# A minibinder against a GNAT family acetyltransferase from Proteus

The target was a GNAT family acetyltransferase from Proteus, and the binder a 65-residue miniprotein. All structures and binding outcomes described here were computed rather than measured.

Target sequence: MKIRLATLSELHLISQIDTYAQIHSSRIDEIKTWINENSLYLVVVDTVIVAYGVFHYRFFQCGFIELIMVDENYRSQGLATKLITYFKASSKTAKIFTSTNQSNLKMKTILSRSGFVESGCVDNLDEDDTELIYYFNTLNM

Starting design: RAALLVLDFRDDGAVIIEARPEDATPEELEPMIRVVRYVLAHNRPLTPEQRARHEALLAELEALQ

Folding the sequences together gives this model.
């Protein structure tokens, strides 16, 4: 199993594992942008793309995990944790942030087990489902 | 430009790094160094040969800074 940057030639394969992209074509444009910015990382098993994660430095100039997407057939195999570990190890900035909806119990558990702590919230993005901000300091690794 | 840095997670739990240091910008070198140091510090299943290869890679990366 390998983790690496995506290339633009892989756009359609990446879009196929993204359940949001199957419904919302705007996600395909986002994926293309993330690839061109060198922000989109793949998890590959035997040449098959099974997950991706997006990591950039556009949250107050700090590292930010924008999105983790795991193929439905590969969930619960620790792929999100491996991507998070990769981002923690490779970040240019000591401070890393991410966010998830308060209702997303799975991601909250993954982030807590990965050493992230709550660092604030943003209301009014989704009705009655606050966006929680999570924080990790790579100097504590 | 892709594949400047590849982490290969082996079945025995080893994490093997494949890198192209000569193709990296100065800004790209820093994350590569951090990942190699992390693997050397935390990845116990490395054989002596794999460890030596990662140590050599780290030395090469540090020389390019």
């Amino acid at each position: 199993m390998k983790i690496r940057l995506a290339t633009l030639s892989e756009l359609h394969l990446i879009s196929q594992i993204d359940t949001y992209a199957q419904i919302h074509s705007s996600r395909i444009d986002e994926i293309k942008t993330w690839i061109n910015e060198n922000s989109l990382y793949l998890v590959v098993v035997d040449t098959v793309i099974v997950a991706y994660g997006v990591f950039h430095y556009r949250f107050f100039q700090c590292g930010f995990i924008e999105l983790i997407m795991v193929d439905e057939n590969y969930r619960s195999q620790g792929l999100a944790t491996k991507l998070i570990t990769y981002f923690k190890a490779s970040s240019k900035t000591a401070k890393i942030f991410t966010s998830t909806n308060q209702s997303n119990l799975k991601m909250k558990t993954i982030l807590s087990r990965s050493g992230f702590v709550e660092s604030g919230c943003v209301d009014n993005l989704d009705e009655d489902d606050t966006e929680l901000i999570y924080y990790f300091n790579t100097l504590n690794m | 430009r892709a594949a400047l840095l590849v982490l290969d997670f082996r079945d025995d739990g080893a994490v093997i790094i494949e890198a192209r240091p000569e193709d990296a910008t100065p800004e790209e070198l820093e994350p590569m160094i951090r990942v190699v140091r992390y693997v050397l510090a935390h990845n116990r299943p490395l054989t002596p040969e794999q460890r030596a290869r990662h140590e050599a890679l780290l030395a090469e990366l540090e020389a390019l800074q």

The starting design met the target with a strand and a helix. In its first strand, Leu7 and Phe9 formed backbone hydrogen bonds with target Ile3 and Met1, respectively. Binder Leu5 and Leu7 rested on target Tyr86, Val6 and Asp8 lay against target Lys2, and Phe9 sat among target Met1, Ile3 and Lys82. In the preceding loop, Ala2 touched target Thr7.

The binder's first helix laid Pro31, Val35 and Tyr38 along the target helix and loop running from Thr85 to Lys92, while binder Arg34 hydrogen-bonded to target Ser91 and Thr138. Each round made substitutions in the best binder so far, called the reference, and was judged against it.

1. Weaker binding was computed for leucine 5 to asparagine together with phenylalanine 9 to methionine. These strand residues had covered target Tyr86 and the patch around Ile3, and the variant could not be placed with confidence. A polar amide and a flexible chain probably covered those surfaces less well, although their effects were not separated.

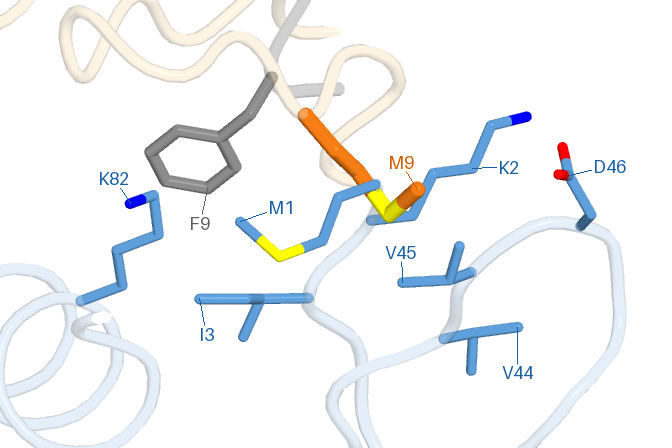
Phenylalanine 9 to methionine, overlaid on the reference pose near target Met1, Ile3 and Lys82, with the old side chain gray, the new one orange and target residues blue. In every panel, a dashed line is a polar contact in that particular model; only those that persist from model to model count as bonds in the text.

2. Introducing arginine 34 to alanine decreased the predicted affinity. The arginine had reached from the helix to hydrogen-bond with target Thr138 and the backbone of Ser91. A methyl group can do neither, which may explain why no reliable pose emerged.

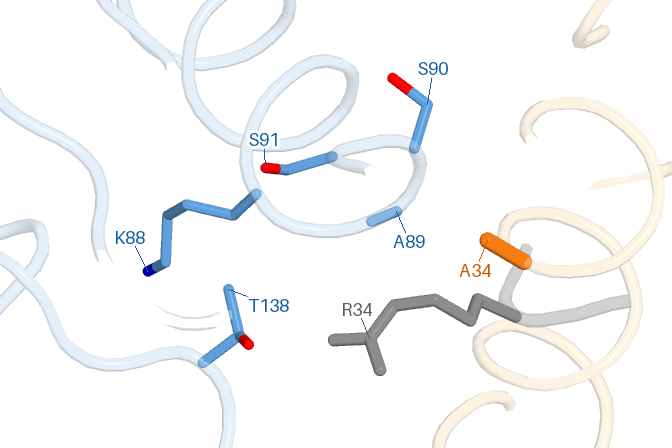
Arginine 34 to alanine, near target Ser90, Ser91 and Thr138.

3. Changing leucine 7 to tyrosine was predicted to make a looser binder. The leucine had paired its backbone with target Ile3 and set its side chain on Tyr86. The variant's placement was uncertain, but a larger, rigid ring plausibly fitted poorly between the target's strand and helix.

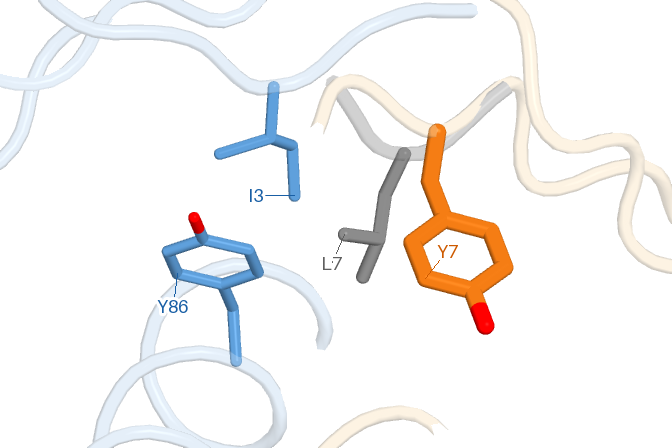
Leucine 7 to tyrosine, beside target Ile3 and Tyr86.

4. For glutamate 27 to asparagine with tyrosine 38 to arginine, the computed binding was weaker. In the binder helix, Glu27 had only grazed target Lys92, whereas Tyr38 had covered target Thr85, Ala89 and Met141. Putting a charge on that largely nonpolar patch seemed the likelier cause, though no dependable structure showed it.

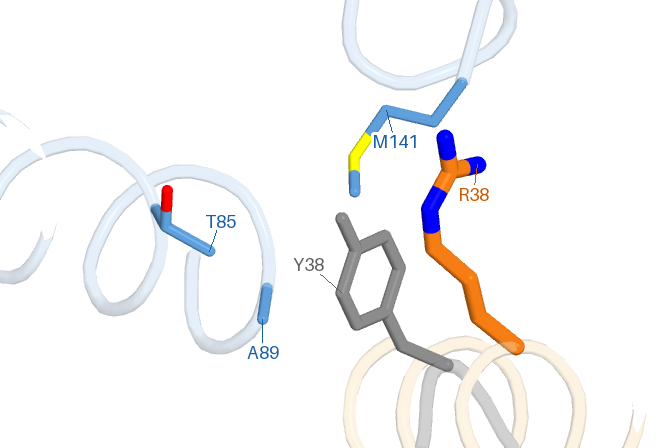
Tyrosine 38 to arginine, near target Thr85, Ala89 and Met141.

5. Introducing leucine 5 to tryptophan and leucine 7 to tyrosine lowered the modelled affinity. Both leucines had leaned from the strand onto target Tyr86, and their replacement left the pose unresolved. As in round 3, aromatic bulk may have crowded this site.

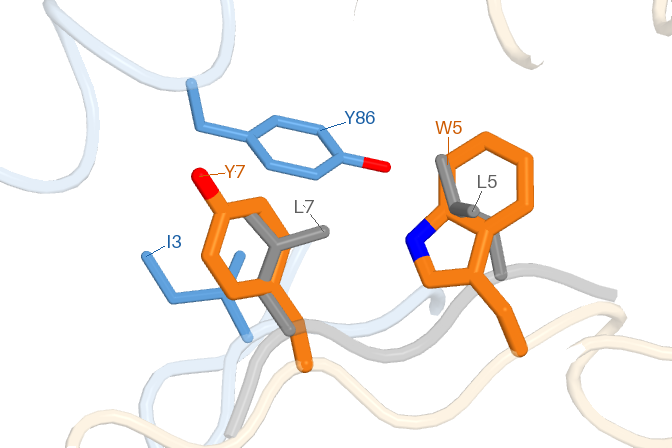
Leucine 5 to tryptophan and leucine 7 to tyrosine, overlaid on the reference pose beside target Ile3 and Tyr86.

6. Changing alanine 3 to proline was predicted to make a far tighter binder, which became the reference. This loop position had lacked a steady contact, but proline settled against target Arg4. Binder Arg34 also gained contact with target Ser90, and binder Val35 exchanged target Ala89 for Tyr86. Because proline restricts its own backbone, it may have steadied the entry to the pairing strand as well as adding surface.

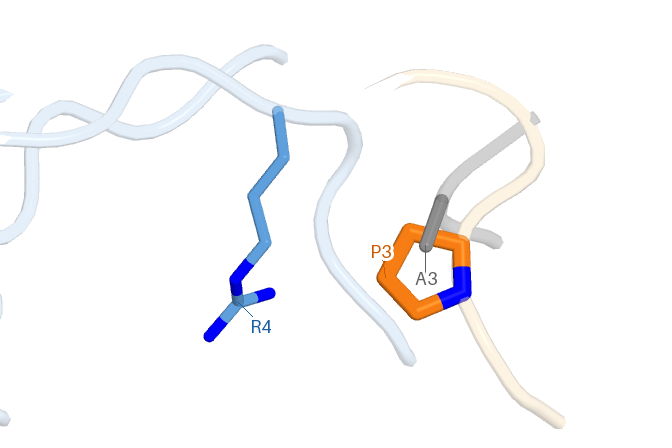
Alanine 3 to proline, beside target Arg4.

7. For valine 6 to glutamate, the computed binding was much weaker. Valine had lain against target Lys2 and Arg4, yet a negative charge beside these basic residues yielded no trustworthy pose. Valine's preference for strands, and its fit against the hydrocarbon stems of those side chains, probably mattered more than charge pairing.

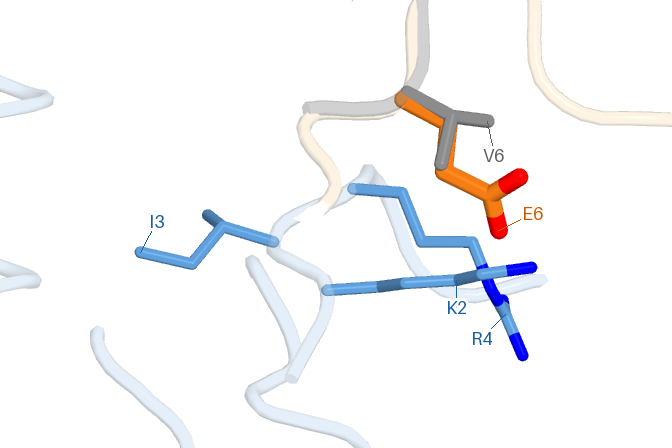
Valine 6 to glutamate, near target Lys2, Ile3 and Arg4.

8. Introducing arginine 1 to glycine and leucine 7 to phenylalanine greatly decreased the predicted affinity. Glycine gave up a glancing contact with target Thr7. Phenylalanine kept the backbone bond to target Ile3 and the contact with Tyr86, and also reached Ala89. New hydrogen bonds formed elsewhere, but binder Phe9, Arg34 and Val35 lost their packing against target Met1, Ser90 and Tyr86, respectively. The ring may have shifted the interface, although a cost from glycine could not be excluded.

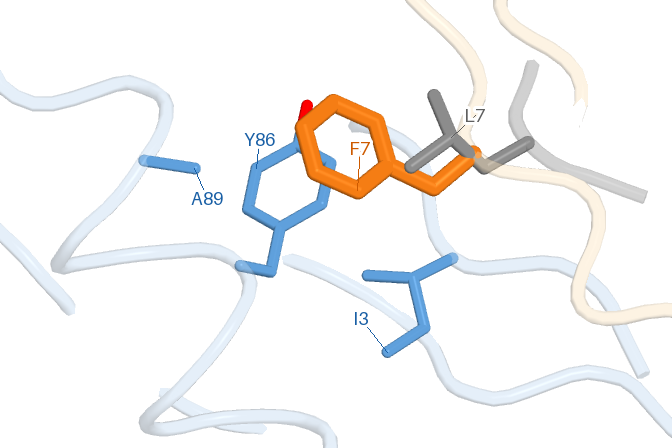
Leucine 7 to phenylalanine, near target Ile3, Tyr86 and Ala89.

9. Changing proline 3 to tyrosine and proline 31 to tyrosine gave a far looser binder in the prediction. The prolines had touched target Arg4 and Lys92, respectively, and no convincing complex formed without them. Undoing the gain of round 6 probably contributed, while the share of position 31 remained unknown.

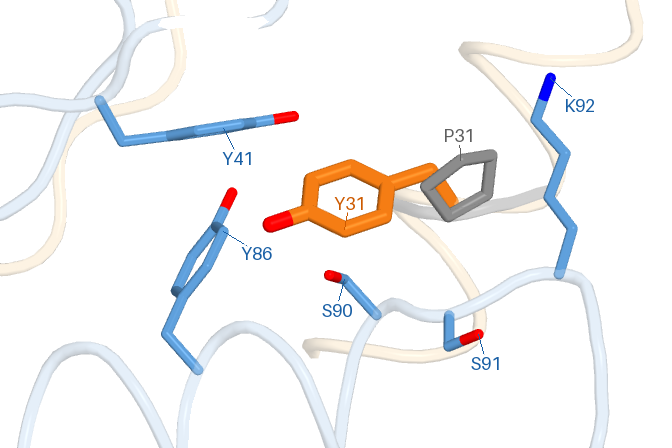
Proline 31 to tyrosine, overlaid on the reference pose near target Tyr41, Ser90 and Lys92.

10. For proline 31 to glutamate, the computed binding was tighter, and the substitution was carried forward. This helix position exchanged its contact with target Lys92 for one with Ser90. Binder Glu18 gained a salt bridge to target Lys2, Arg34 a hydrogen bond to the target Ser90 backbone, and Phe9 a contact with target Thr85, while some packing elsewhere was lost. Removing a proline may have let the helix seat better, since the new glutamate formed no salt bridge itself.

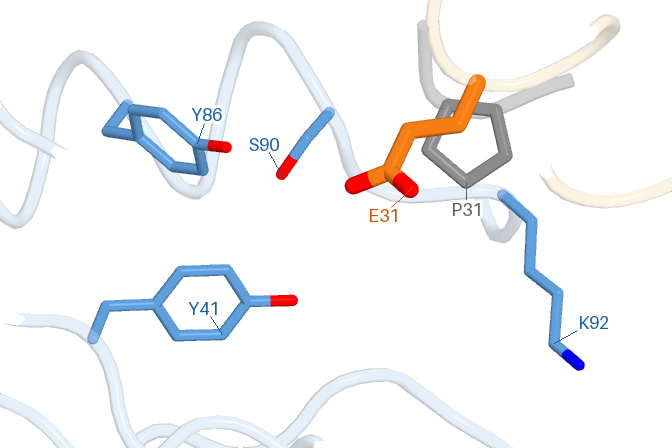
Proline 31 to glutamate, near target Tyr86, Ser90 and Lys92.

11. Introducing valine 6 to glutamate into this new reference decreased the predicted affinity. Valine had touched target Lys2, whereas glutamate touched both Lys2 and Arg4 and formed a salt bridge with the lysine. Binder Glu18, however, lost its own bridge to that lysine. One ion pair apparently just replaced another, at the price of a good strand residue.

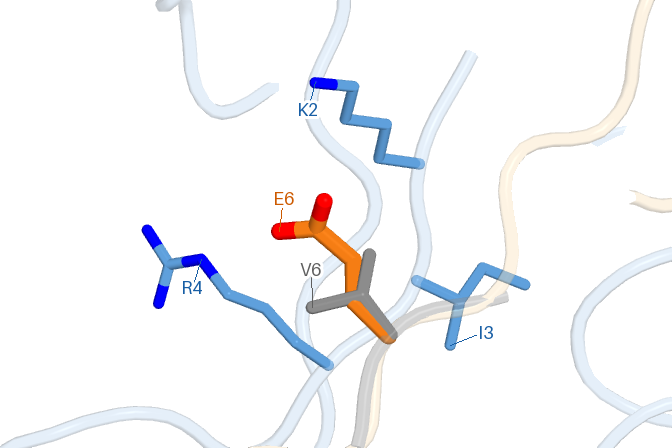
Valine 6 to glutamate, alongside target Lys2 and Arg4.

12. Changing leucine 7 to phenylalanine and tyrosine 38 to arginine was predicted to loosen binding greatly. Phenylalanine again added target Ala89 to its contacts, while binder Val35 lost it. Arginine hydrogen-bonded to the backbone of target Lys88, Ala89 and Ser91, but gave up the tyrosine's packing against Thr85, Lys88 and Met141. The new polar bonds seemed a poor exchange for that cover, though neither substitution was tested alone.

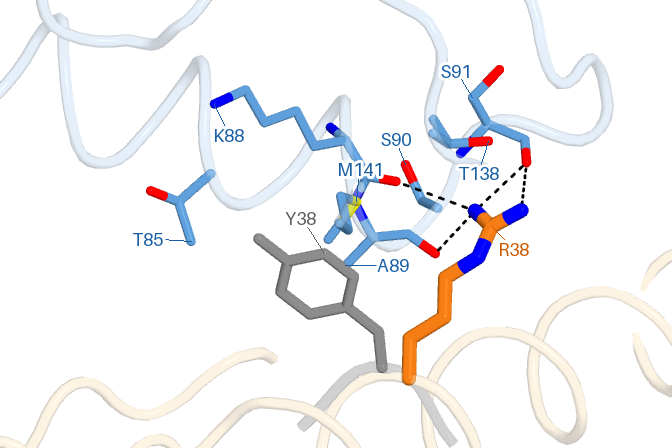
Tyrosine 38 to arginine, among target Thr85, Lys88, Ala89, Ser91 and Met141.

13. For proline 3 to valine with leucine 7 to methionine, the computed binding was much weaker. The original residues had rested on target Arg4 and Tyr86, and the variant had no well-defined placement. Both replacements were nonpolar, suggesting that shape or rigidity mattered beyond hydrophobicity.

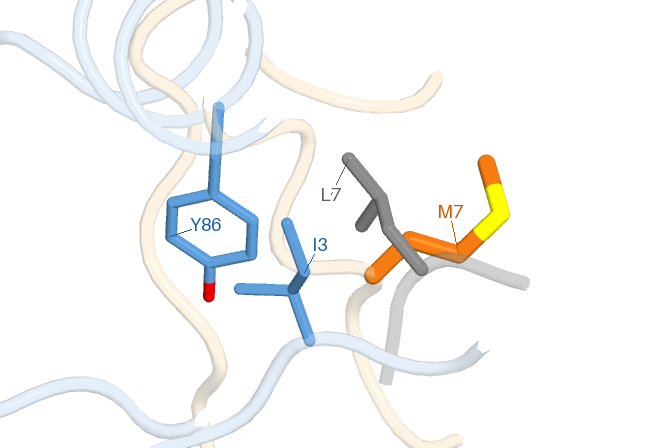
Leucine 7 to methionine, overlaid on the reference pose beside target Ile3 and Tyr86.

14. Introducing aspartate 8 to isoleucine and glutamate 31 to phenylalanine sharply reduced the modelled affinity. The strand aspartate had contacted target Lys2, and the helix glutamate target Ser90. Hydrophobic replacements may have suited these polar surroundings poorly, but the pose was too uncertain to tell.

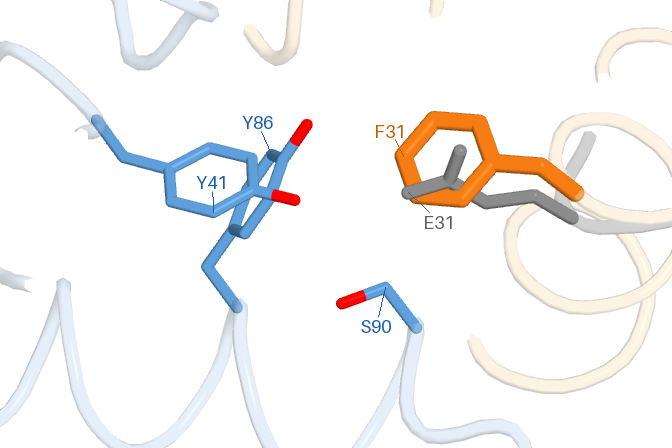
Glutamate 31 to phenylalanine, near target Tyr41, Tyr86 and Ser90.

15. Changing valine 15 to isoleucine and leucine 29 to arginine was predicted to make a tighter binder, and both were kept. Neither position had touched the target steadily. Afterward Ile15, in the second strand, just brushed target Thr85, while Arg29 in the helix still had no steady partner. The contacts did not explain the gain.

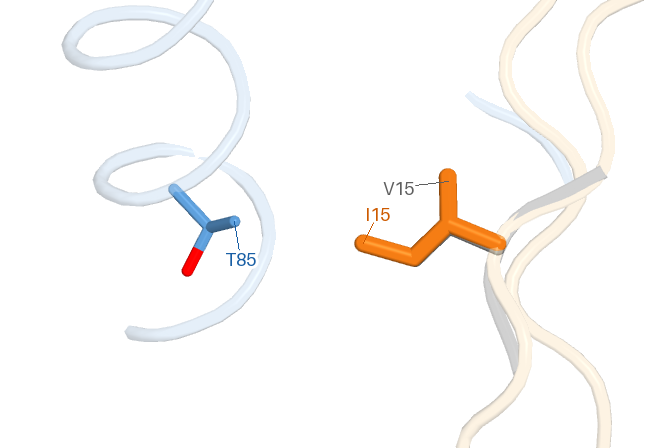
Valine 15 to isoleucine, near target Thr85.

16. For phenylalanine 9 to asparagine with glutamate 31 to aspartate, the computed binding was much weaker. The ring had covered target Ile3, Lys82 and Thr85, and the glutamate had met target Ser90. No reliable complex emerged. Losing the large nonpolar side chain was a plausible cause, though the shorter acid, a poorer helix former, could also have contributed.

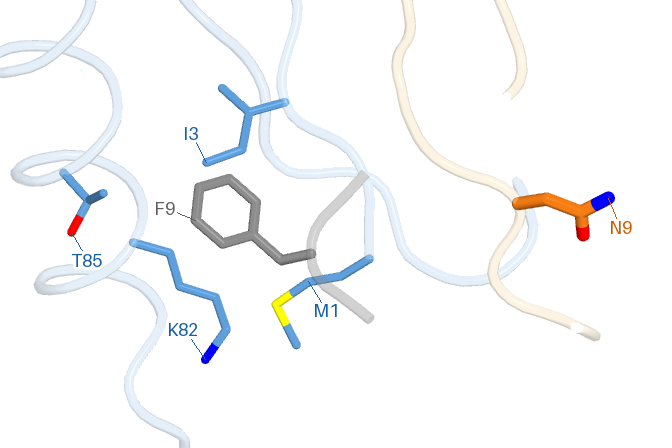
Phenylalanine 9 to asparagine, overlaid on the reference pose near target Met1, Ile3, Lys82 and Thr85.

17. Introducing leucine 7 to glutamate greatly decreased the predicted affinity. Leucine had sat against target Tyr86 beside the backbone pairing with Ile3, and the variant found no secure pose. Burying a carboxylate there would probably have stripped away its water without offering a compensating charge.

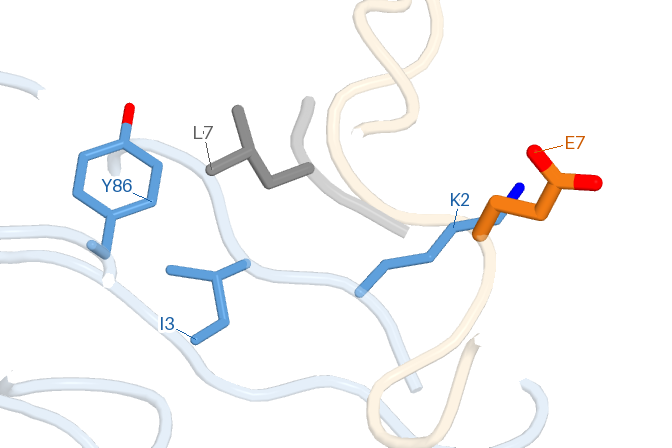
Leucine 7 to glutamate, overlaid on the reference pose near target Lys2, Ile3 and Tyr86.

18. Changing proline 3 to leucine was predicted to make a looser binder. Where proline had rested against target Arg4, leucine only skimmed it. Together with round 6, this suggested that the loop benefited from proline's compact, constrained ring more than from nonpolar size.

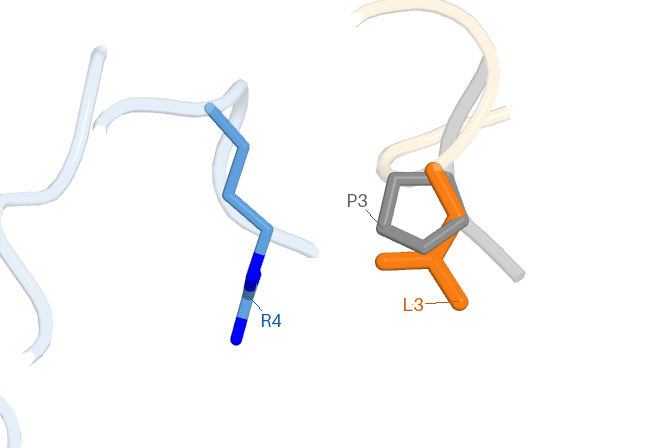
Proline 3 to leucine, beside target Arg4.

The best design was the reference established in round 15, combining alanine 3 to proline, valine 15 to isoleucine, leucine 29 to arginine and proline 31 to glutamate. It was predicted to bind far better than the starting design, and its interface was modelled with confidence.

Final design: RAPLLVLDFRDDGAIIIEARPEDATPEEREEMIRVVRYVLAHNRPLTPEQRARHEALLAELEALQ

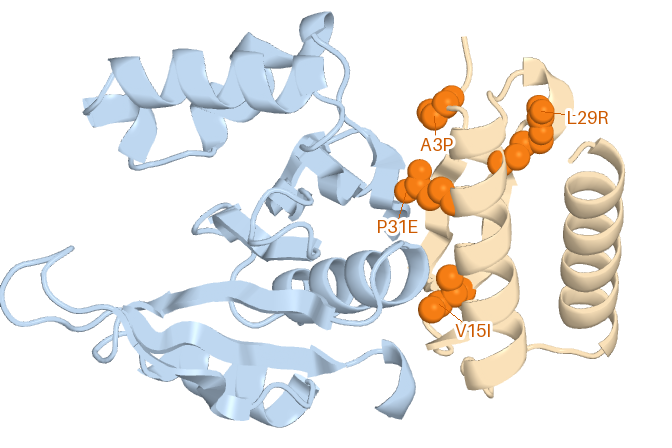
The final complex, with the target pale blue, the binder pale orange and the side chains that differ from the start as orange spheres.

The predictions favored a binder strand paired with target Met1 and Ile3 through the backbones of positions 9 and 7. Leucine suited position 7, against target Tyr86: tyrosine and glutamate each fared worse alone, as did phenylalanine and methionine in combination with other substitutions. Phenylalanine at position 9 covered target Ile3, Lys82 and Thr85. Toward target Lys2 and Arg4, the preferred arrangement was proline at 3 and valine at 6, with Asp8 alongside and Glu18 supplying the salt bridge.

On the binder helix, the predictions favored glutamate at 31 beside target Ser90 and arginine at 34 for hydrogen bonds to the target backbone at Ser90 and Ser91. Binder Val35, Tyr38 and His42 covered the target surface around Ala89 and Met141. The changes to avoid were added bulk or charge at position 7, glutamate at 6, and loss of Pro3 or Arg34. Paired substitutions also argued, less directly, against giving up the aromatic rings at 9 and 38.